Redesigning a minibinder against a Gimesia chilikensis nucleotidyl transferase domain protein

The starting design is a helical minibinder of 93 residues that rests mainly its fourth and fifth helices against its target, a polymerase nucleotidyl transferase domain-containing protein from Gimesia chilikensis.

Target sequence: MKARRLHTTLDAFQEAAEVIRKYAGKYGDDIICHGGRAKGKLTDFDFAVRVSPEEFEKLIRKRFGNPNPGSAKFRTMEEAIRQGRIHAGEAGLRGLRNKLIKILGDYVDPGVDKKIDISIIRRGFKFDKGPRVPILP

Starting design: MKSLSELAENPEALRKLVRDIRGIMDSGSSFEELLEALRRYARSIDPAKDAETRRLVEEVIRQLDEAAAQGASDDMLMFAILSLINYLRRRAQ

Co-folded model of the target and the binder:
């Protein structure tokens, strides 16, 4: 029943876009989705807010502070800088990720260890490559 | 004073886009037909009246073309199209 399935998909995607705008819009309006192209499966949804390099550096300081060298927090910060990506937990977006999992979970194959995630990425860096689509908030 | 048809121009064009998108999706048709519907909508926007919306839709179309060429999944492409439509509907209110 194409019309019935299509209507359900529209409602779920509309709800997902709304919560992304509500909770991640504070980091900017340059929001994308990129994700897996798993053969024969519903795709995973990997969302990101893209920010300028300057804004990324400000966010690193805001979210990590000045951790002691050698600490676990310091290593996490160095990895975020090296990758140009701040994960949902460090960005204060864990609650949003949980909401997106509830809204979109039916569109990810439950037999695959794929996930629905959101992060902040440095524009023009390594995670700002490959297939991606804009998500208008 | 502007004509009543001019005051209502964008709502009718957007309703046509929504109808076209639904028809294409219901028929199980290609992503290319969805893009063409978006292109028609963008062309229907008078840049003297709403250059911002026309530029936005044209930019989204460009990004979708690029993503599809890079192998983006149908679910990613569809999500982006639906988010654009929902955004346009909110602005039209």
């Amino acid at each position: 029943m194409k019309a019935r399935r299509l209507h359900t998909t529209l409602d779920a995607f509309q709800e997902a876009a709304e919560v992304i705008r509500k909770y991640a819009g504070k980091y900017g309006d340059d929001i994308i989705c990129h994700g897996g192209r798993a053969k024969g499966k519903l795709t995973d949804f990997d969302f990101a807010v893209r920010v300028s390099p300057e804004e990324f550096e400000k966010l690193i300081r805001k979210r990590f502070g000045n951790p002691n060298p050698g600490s676990a927090k310091f290593r996490t910060m160095e990895e975020a800088i090296r990758q140009g990506r701040i994960h949902a937990g460090e960005a204060g977006l864990r609650g949003l990720r949980n909401k997106l999992i509830k809204i979109l979970g039916d569109y990810v194959d439950p037999g695959v260890d794929k996930k629905i995630d959101i992060s902040i990425i440095r524009r023009g860096f390594k995670f700002d490559k490959g297939p991606r689509v804009p998500i208008l908030p | 004073m502007k004509s009543l048809s001019e005051l209502a121009e964008n709502p009718e064009a957007l309703r046509k886009l929504v109808r076209d998108i639904r028809g294409i999706m219901d028929s199980g048709s290609s992503f290319e037909e969805l893009l063409e519907a978006l292109r028609r909508y963008a062309r229907s926007i008078d840049p003297a009246k709403d250059a911002e919306t026309r530029r936005l839709v044209e930019e989204v179309i460009r990004q979708l073309d690029e993503a599809a060429a890079q192998g983006a999944s149908d679910d990613m492409l569809m999500f982006a199209i639906l988010s654009l439509i929902n955004y346009l509907r909110r602005r039209a209110q």

On the binder's helix 5, F79 nestles among the target's F13, A16, A17, F47 and I135, while helix 4 follows the target's C-terminal loop. All structures and binding outcomes here are computer predictions, not measurements. Each round makes changes to the parent sequence, the best design up to that point.

What does R90E do near the end of helix 5? Predicted affinity decreases. The arginine sits near the target's R21, a like charge, but also hydrogen-bonds to the backbone of target P137. Glutamate finds no lasting contact, so that bond may be worth more than relief from the repulsion.

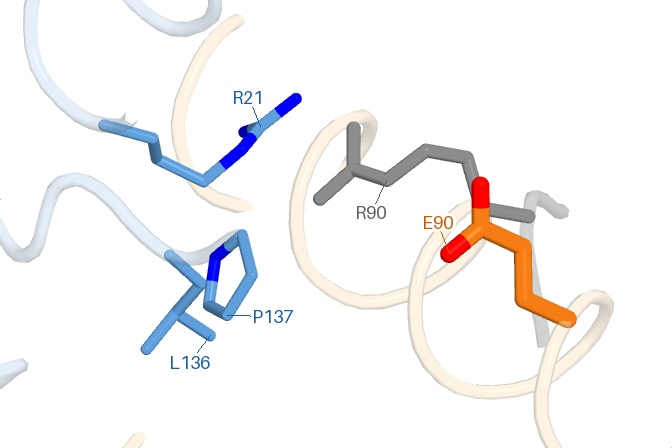
R90E, with the old side chain gray, the new one orange, and target R21, L136 and P137 blue. In every panel, a dashed line is a polar contact in that particular model; the discussion ignores those that don't recur across predictions.

How does Q70W/Y87E fare? It is a poorer predicted binder. On helix 4, tryptophan keeps glutamine's contact with target P131 but loses G130. On helix 5, a tyrosine lying against target L136 gives way to a glutamate that only grazes P137. Either loss could matter.

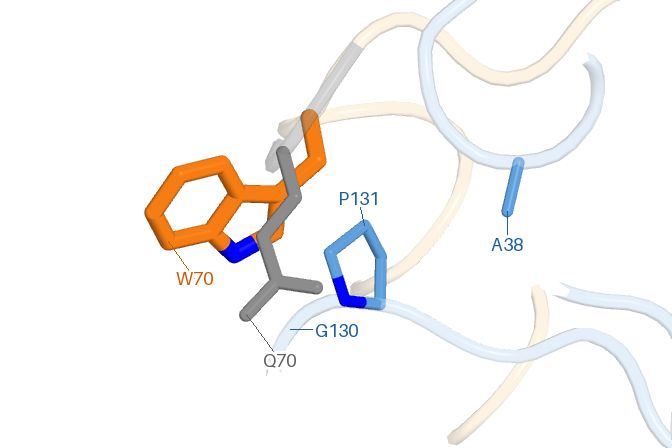
Q70W beside target A38, G130 and P131.

What comes of S3R/M76L/N86D? Predicted affinity increases, and all three changes enter the parent sequence. Early in helix 5, leucine keeps methionine's contacts with target C33 and V133 and trades H34 and G35 for R37 and A38. Binder position 3 stays out of contact, and D86 gives up target Q14. The branched leucine may fit this spot better, though its effect is not isolated.

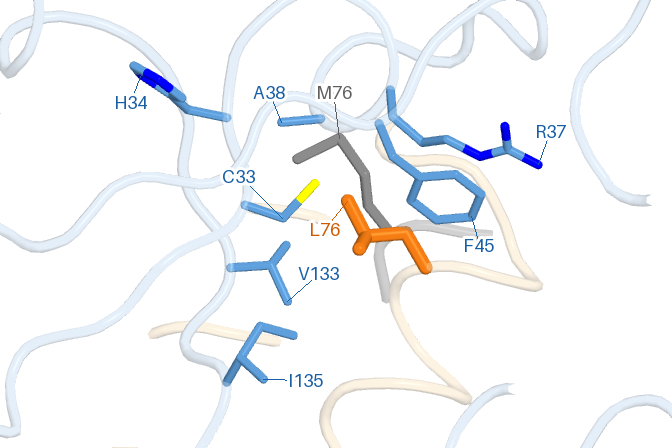
M76L among target residues including C33, R37, A38 and V133.

What about L4I/L82F? The pair makes a poorer predicted binder. Position 4, in helix 1, has no stable hold on the target either way. On helix 5, leucine 82 spans the target's L10 and F13, whereas the larger phenylalanine meets only L10.

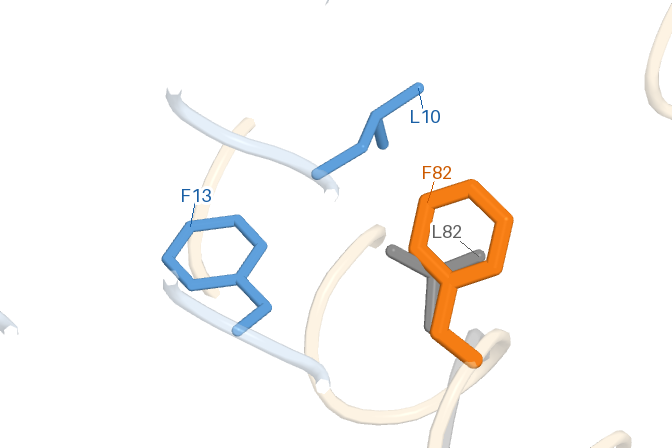
L82F next to target L10 and F13.

How does the design respond to Q63W/F79I/L82F? Predicted affinity decreases sharply. Binder I79 keeps target F13 but leaves A16, A17, F47 and I135 for C33, F45 and V133. W63 loses target P134, while F82 adds target T9. The binder shifts, and its loop between helices 4 and 5 loses backbone hydrogen bonds to target A38 and G40. A new salt bridge from binder R22 to target D11 evidently does not compensate.

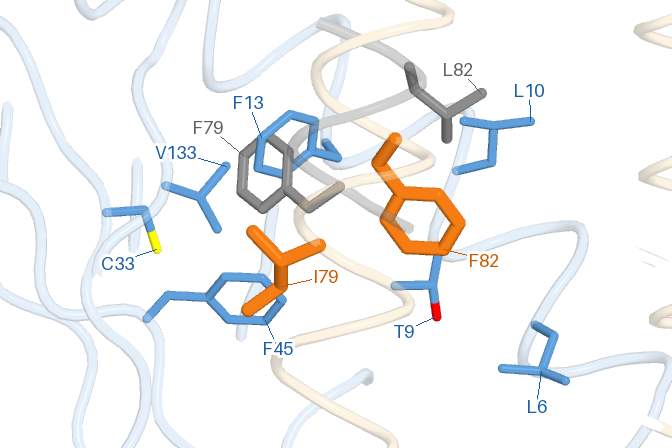
F79I and L82F with target residues including L10, F13, C33 and F45.

What happens with R22L in helix 2? The result is a better predicted binder and becomes the parent sequence. Arginine had no persistent contact, and leucine just brushes the target's L10. A nonpolar side chain plausibly suits this hydrophobic edge, although so light a touch may not be the whole explanation.

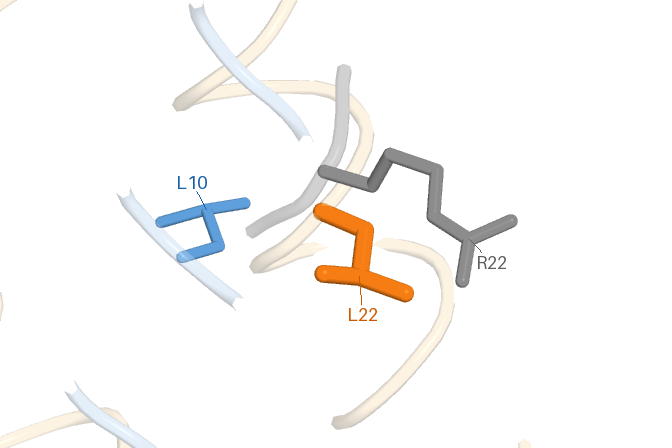
R22L near target L10.

Where does A67G/A72G/A80K lead? It gives a much poorer predicted binder. Both glycines lose the alanines' contacts, including the backbone hydrogen bond from binder A72 to target A38. K80 puts a long, charged side chain against the target's nonpolar V133, and the binder moves. Extra flexibility and crowding could both contribute.

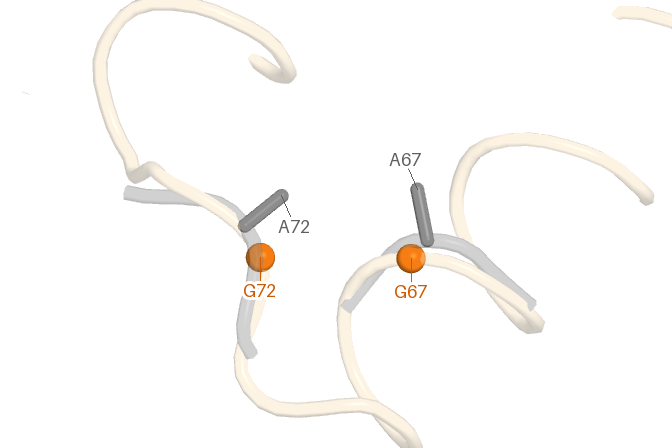
A72G and A67G, with the old binder laid onto the new pose.

And A72L/L84M/Y87S? Predicted affinity decreases greatly. In the parent sequence, A72 bonds to target A38, while L84 and Y87 both lie against target L136. The variant cannot be placed reliably on the target, so there are no new contacts to explain the loss.

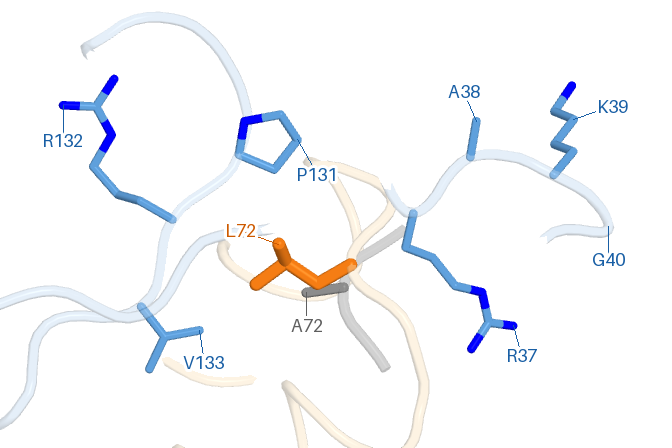
A72L with target residues including R37, A38, G40 and P131.

What does L82F do by itself? It is a poorer predicted binder. The ring keeps target L10 but loses F13, and the binder's nearby F79 loses target F45. Leucine appears to fit this hydrophobic patch better than a bulkier, flat side chain.

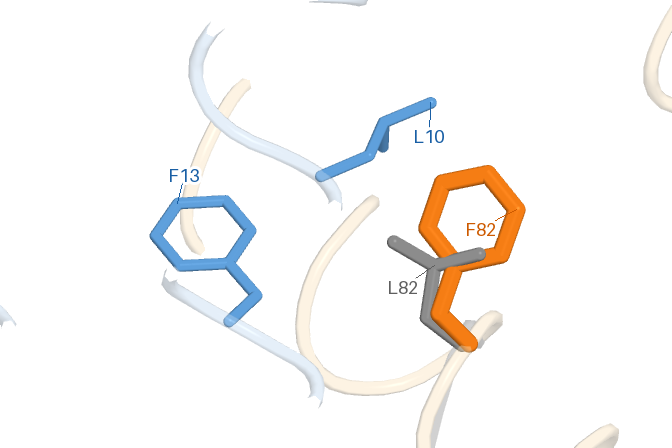
L82F alongside target L10 and F13.

How does L56M/S73N compare? Predicted affinity decreases. In the binder's loop, N73 keeps serine's backbone bond to target R37 and adds hydrogen bonding and packing with it. On helix 4, however, M56 only skims target L136, where leucine sat snugly. That looser fit may outweigh the additions, but the two effects are not separated.

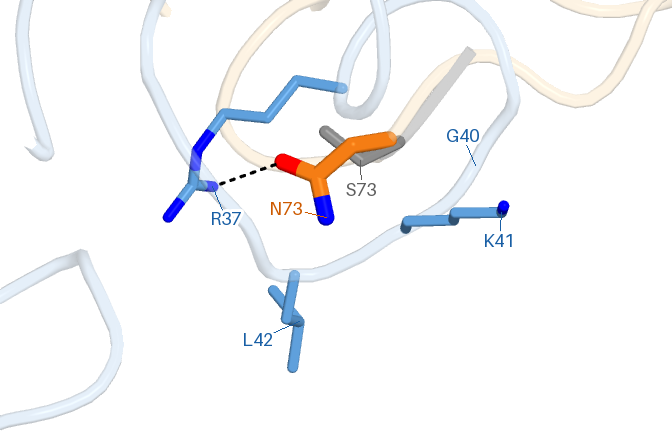
S73N near target R37, G40, K41 and L42.

What is the effect of A67Q on helix 4? It yields a far poorer predicted binder. Alanine lightly touched target A38, R132 and V133, while glutamine presses on P131 and R132 and bonds to the R132 backbone. Meanwhile binder A72 loses its bond to target A38, Q70 loses target P131, and F79 loses target A17. The longer side chain seems to gain contacts at its neighbors' expense.

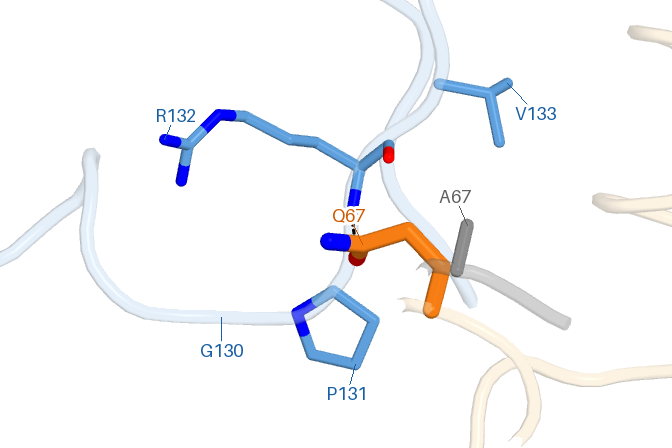
A67Q against the target stretch from G130 to V133.

What follows from A72H/F79W? There is a large decrease in predicted affinity, and no dependable bound arrangement emerges. Both changes enlarge residues that were already well seated, A72 against target A38 and F79 in the pocket around target F13. Crowding is a plausible but unconfirmed cause.

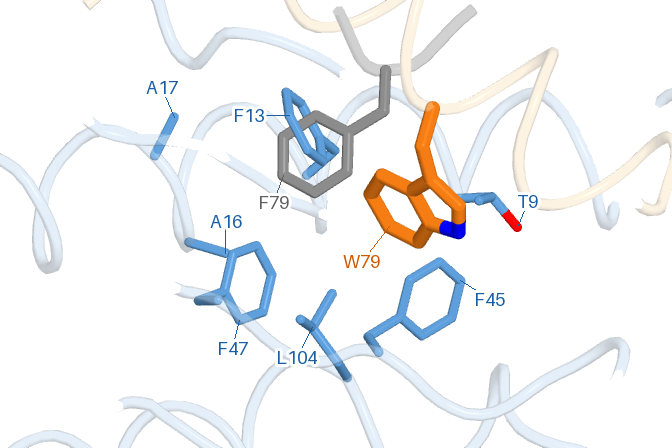
F79W with target residues including F13, A16, A17 and F47.

How does S73Y/D75Y/F79W turn out? This is a much poorer predicted binder, with no trustworthy placement on the target. The changes remove the charge that let binder D75 form a salt bridge with target R37, put a ring on the loop residue bonded to R37's backbone, and enlarge the pocket residue. Their separate costs are unknown.

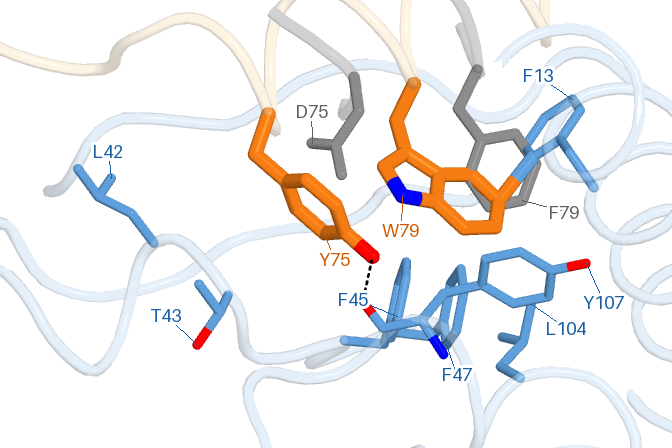
F79W and D75Y with target residues including F13, L42, F45 and F47.

What does Q63W do alone? Predicted affinity decreases steeply. Tryptophan lies against target P134 just as glutamine did, while binder S83 loses its packing against target L136 and A80 settles onto target V133. These modest differences do not explain the size of the drop.

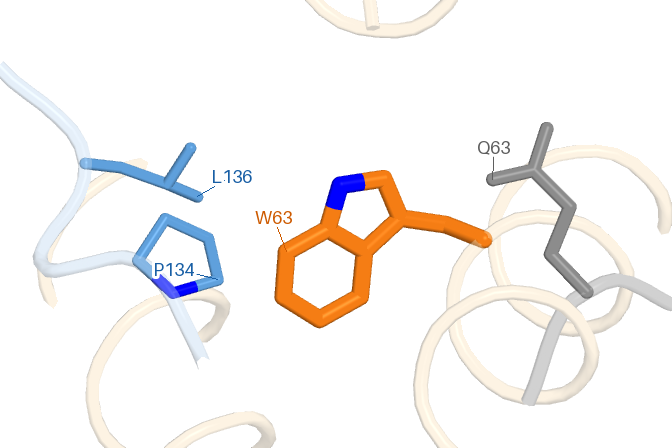
Q63W near target P134 and L136, with the old binder laid onto the new pose.

What about T53I/S73A? The pair is a better predicted binder, and both changes join the parent sequence. In the loop, A73 keeps the backbone bond to target R37, which needs no serine hydroxyl, and now also rests on target G40. Position 53 on helix 4 has no lasting target contact before or after, and binder F79 loses target F45. A closer loop fit or an effect within the binder could account for the gain.

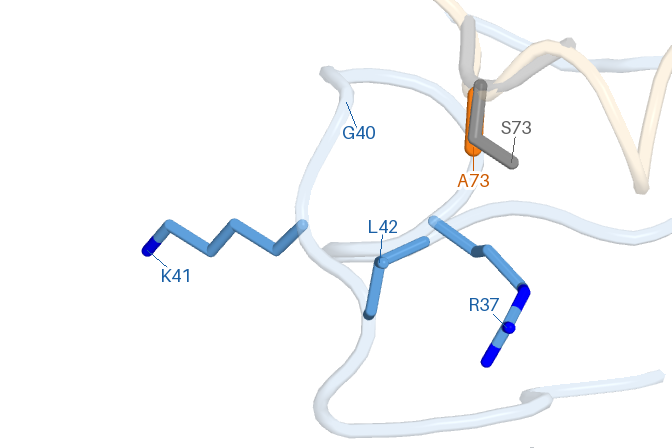
S73A beside target R37, G40, K41 and L42.

How does A8P/Q63W/A67Q fare? Predicted affinity decreases by a wide margin. W63 adds target V133 to its P134 contact, Q67 only grazes target R132 and V133, and P8 makes no stable contact, though proline could disturb helix 1. Elsewhere binder M25 loses target L6 and L82 loses target F13, suggesting a disturbance that spreads across the interface.

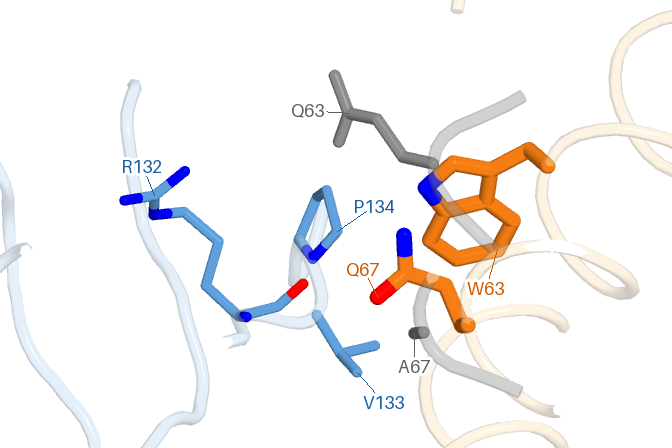
Q63W and A67Q along target R132, V133 and P134.

What happens with A67Q/L82F? The combination is a far poorer predicted binder. Q67 replaces alanine's light touches with firmer contact on target V133, and F82 again keeps target L10 while losing F13. Each change was unfavorable alone, and pairing them brings no rescue.

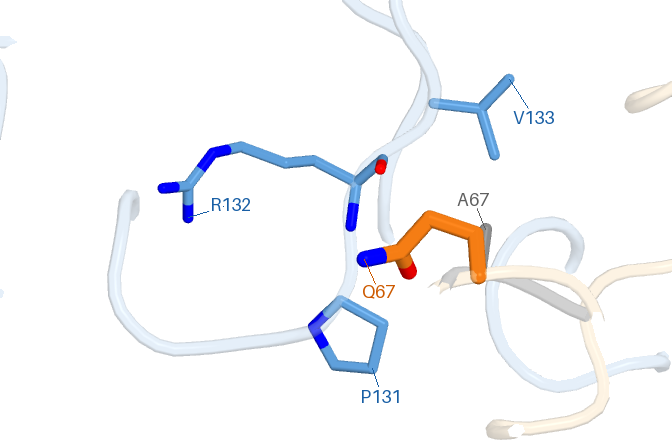
A67Q near target P131, R132 and V133.

How does Q63W behave now that the parent sequence carries T53I/S73A? Predicted affinity decreases, though less severely than before. Where glutamine met only target P134, tryptophan also reaches I32, R132 and V133. The wider contact does not explain the outcome, and shows that touching more of the target need not help.

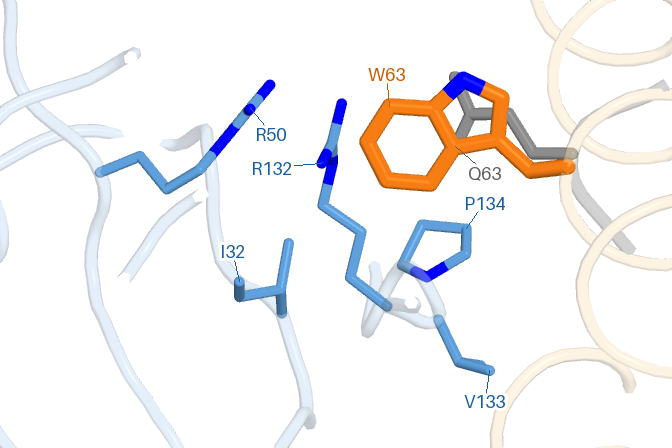
Q63W with target I32, R50, R132, V133 and P134.

What does L56G do on helix 4? It makes a poorer predicted binder. Leucine rested on target L136, and glycine has no side chain to reach it. This fits the earlier loosening with methionine, and glycine may also weaken the helix.

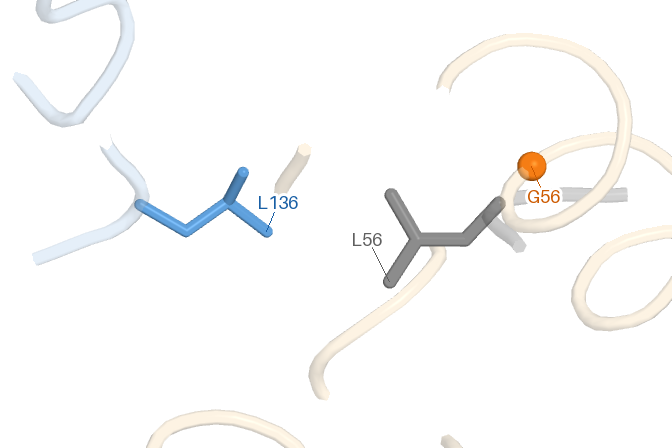
L56G opposite target L136.

The best design overall carries S3R/R22L/T53I/S73A/M76L/N86D. It is a far better predicted binder than the starting design, and its interface is modelled with confidence.

Final design: MKRLSELAENPEALRKLVRDILGIMDSGSSFEELLEALRRYARSIDPAKDAEIRRLVEEVIRQLDEAAAQGAADDLLMFAILSLIDYLRRRAQ

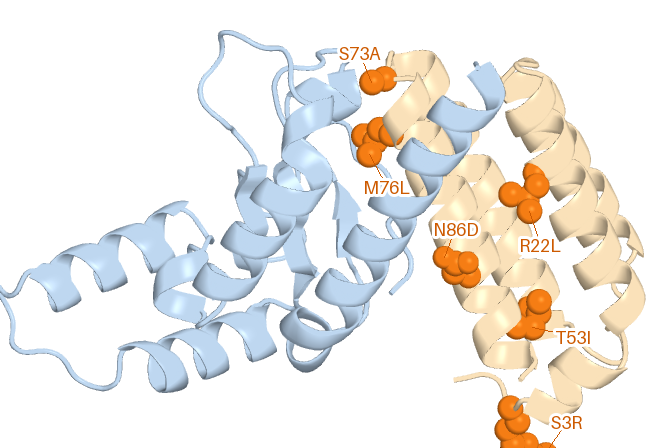
The whole final complex, with the target pale blue, the binder pale orange and the side chains that differ from the start as orange spheres.

What does this target want from a binder? The predictions favor a closely sized hydrophobic face on helix 5. That means phenylalanine at 79 for the pocket of target F13, A16, A17, F47 and I135, and leucine at 82 across target L10 and F13. Leucine at 76, which arrived with other changes, sits against target C33, R37, A38 and V133. Binder L56, V60, L84 and Y87 gather around target L136, while S83 and R90 hydrogen-bond to the backbone of the target's tail. On helix 2, leucine is favored over arginine at 22.

The predictions also favor a compact binder loop, with G71, A72 and A73 bonding backbone to backbone with target G40, A38 and R37, and an acidic D75 pairing with target R37. They disfavor larger side chains at 63, 67 and 82, charge reversal at 90 and loss of the leucine at 56. Every variant that replaces A72 or F79, always alongside other changes, is a much poorer predicted binder, so both are best left in place.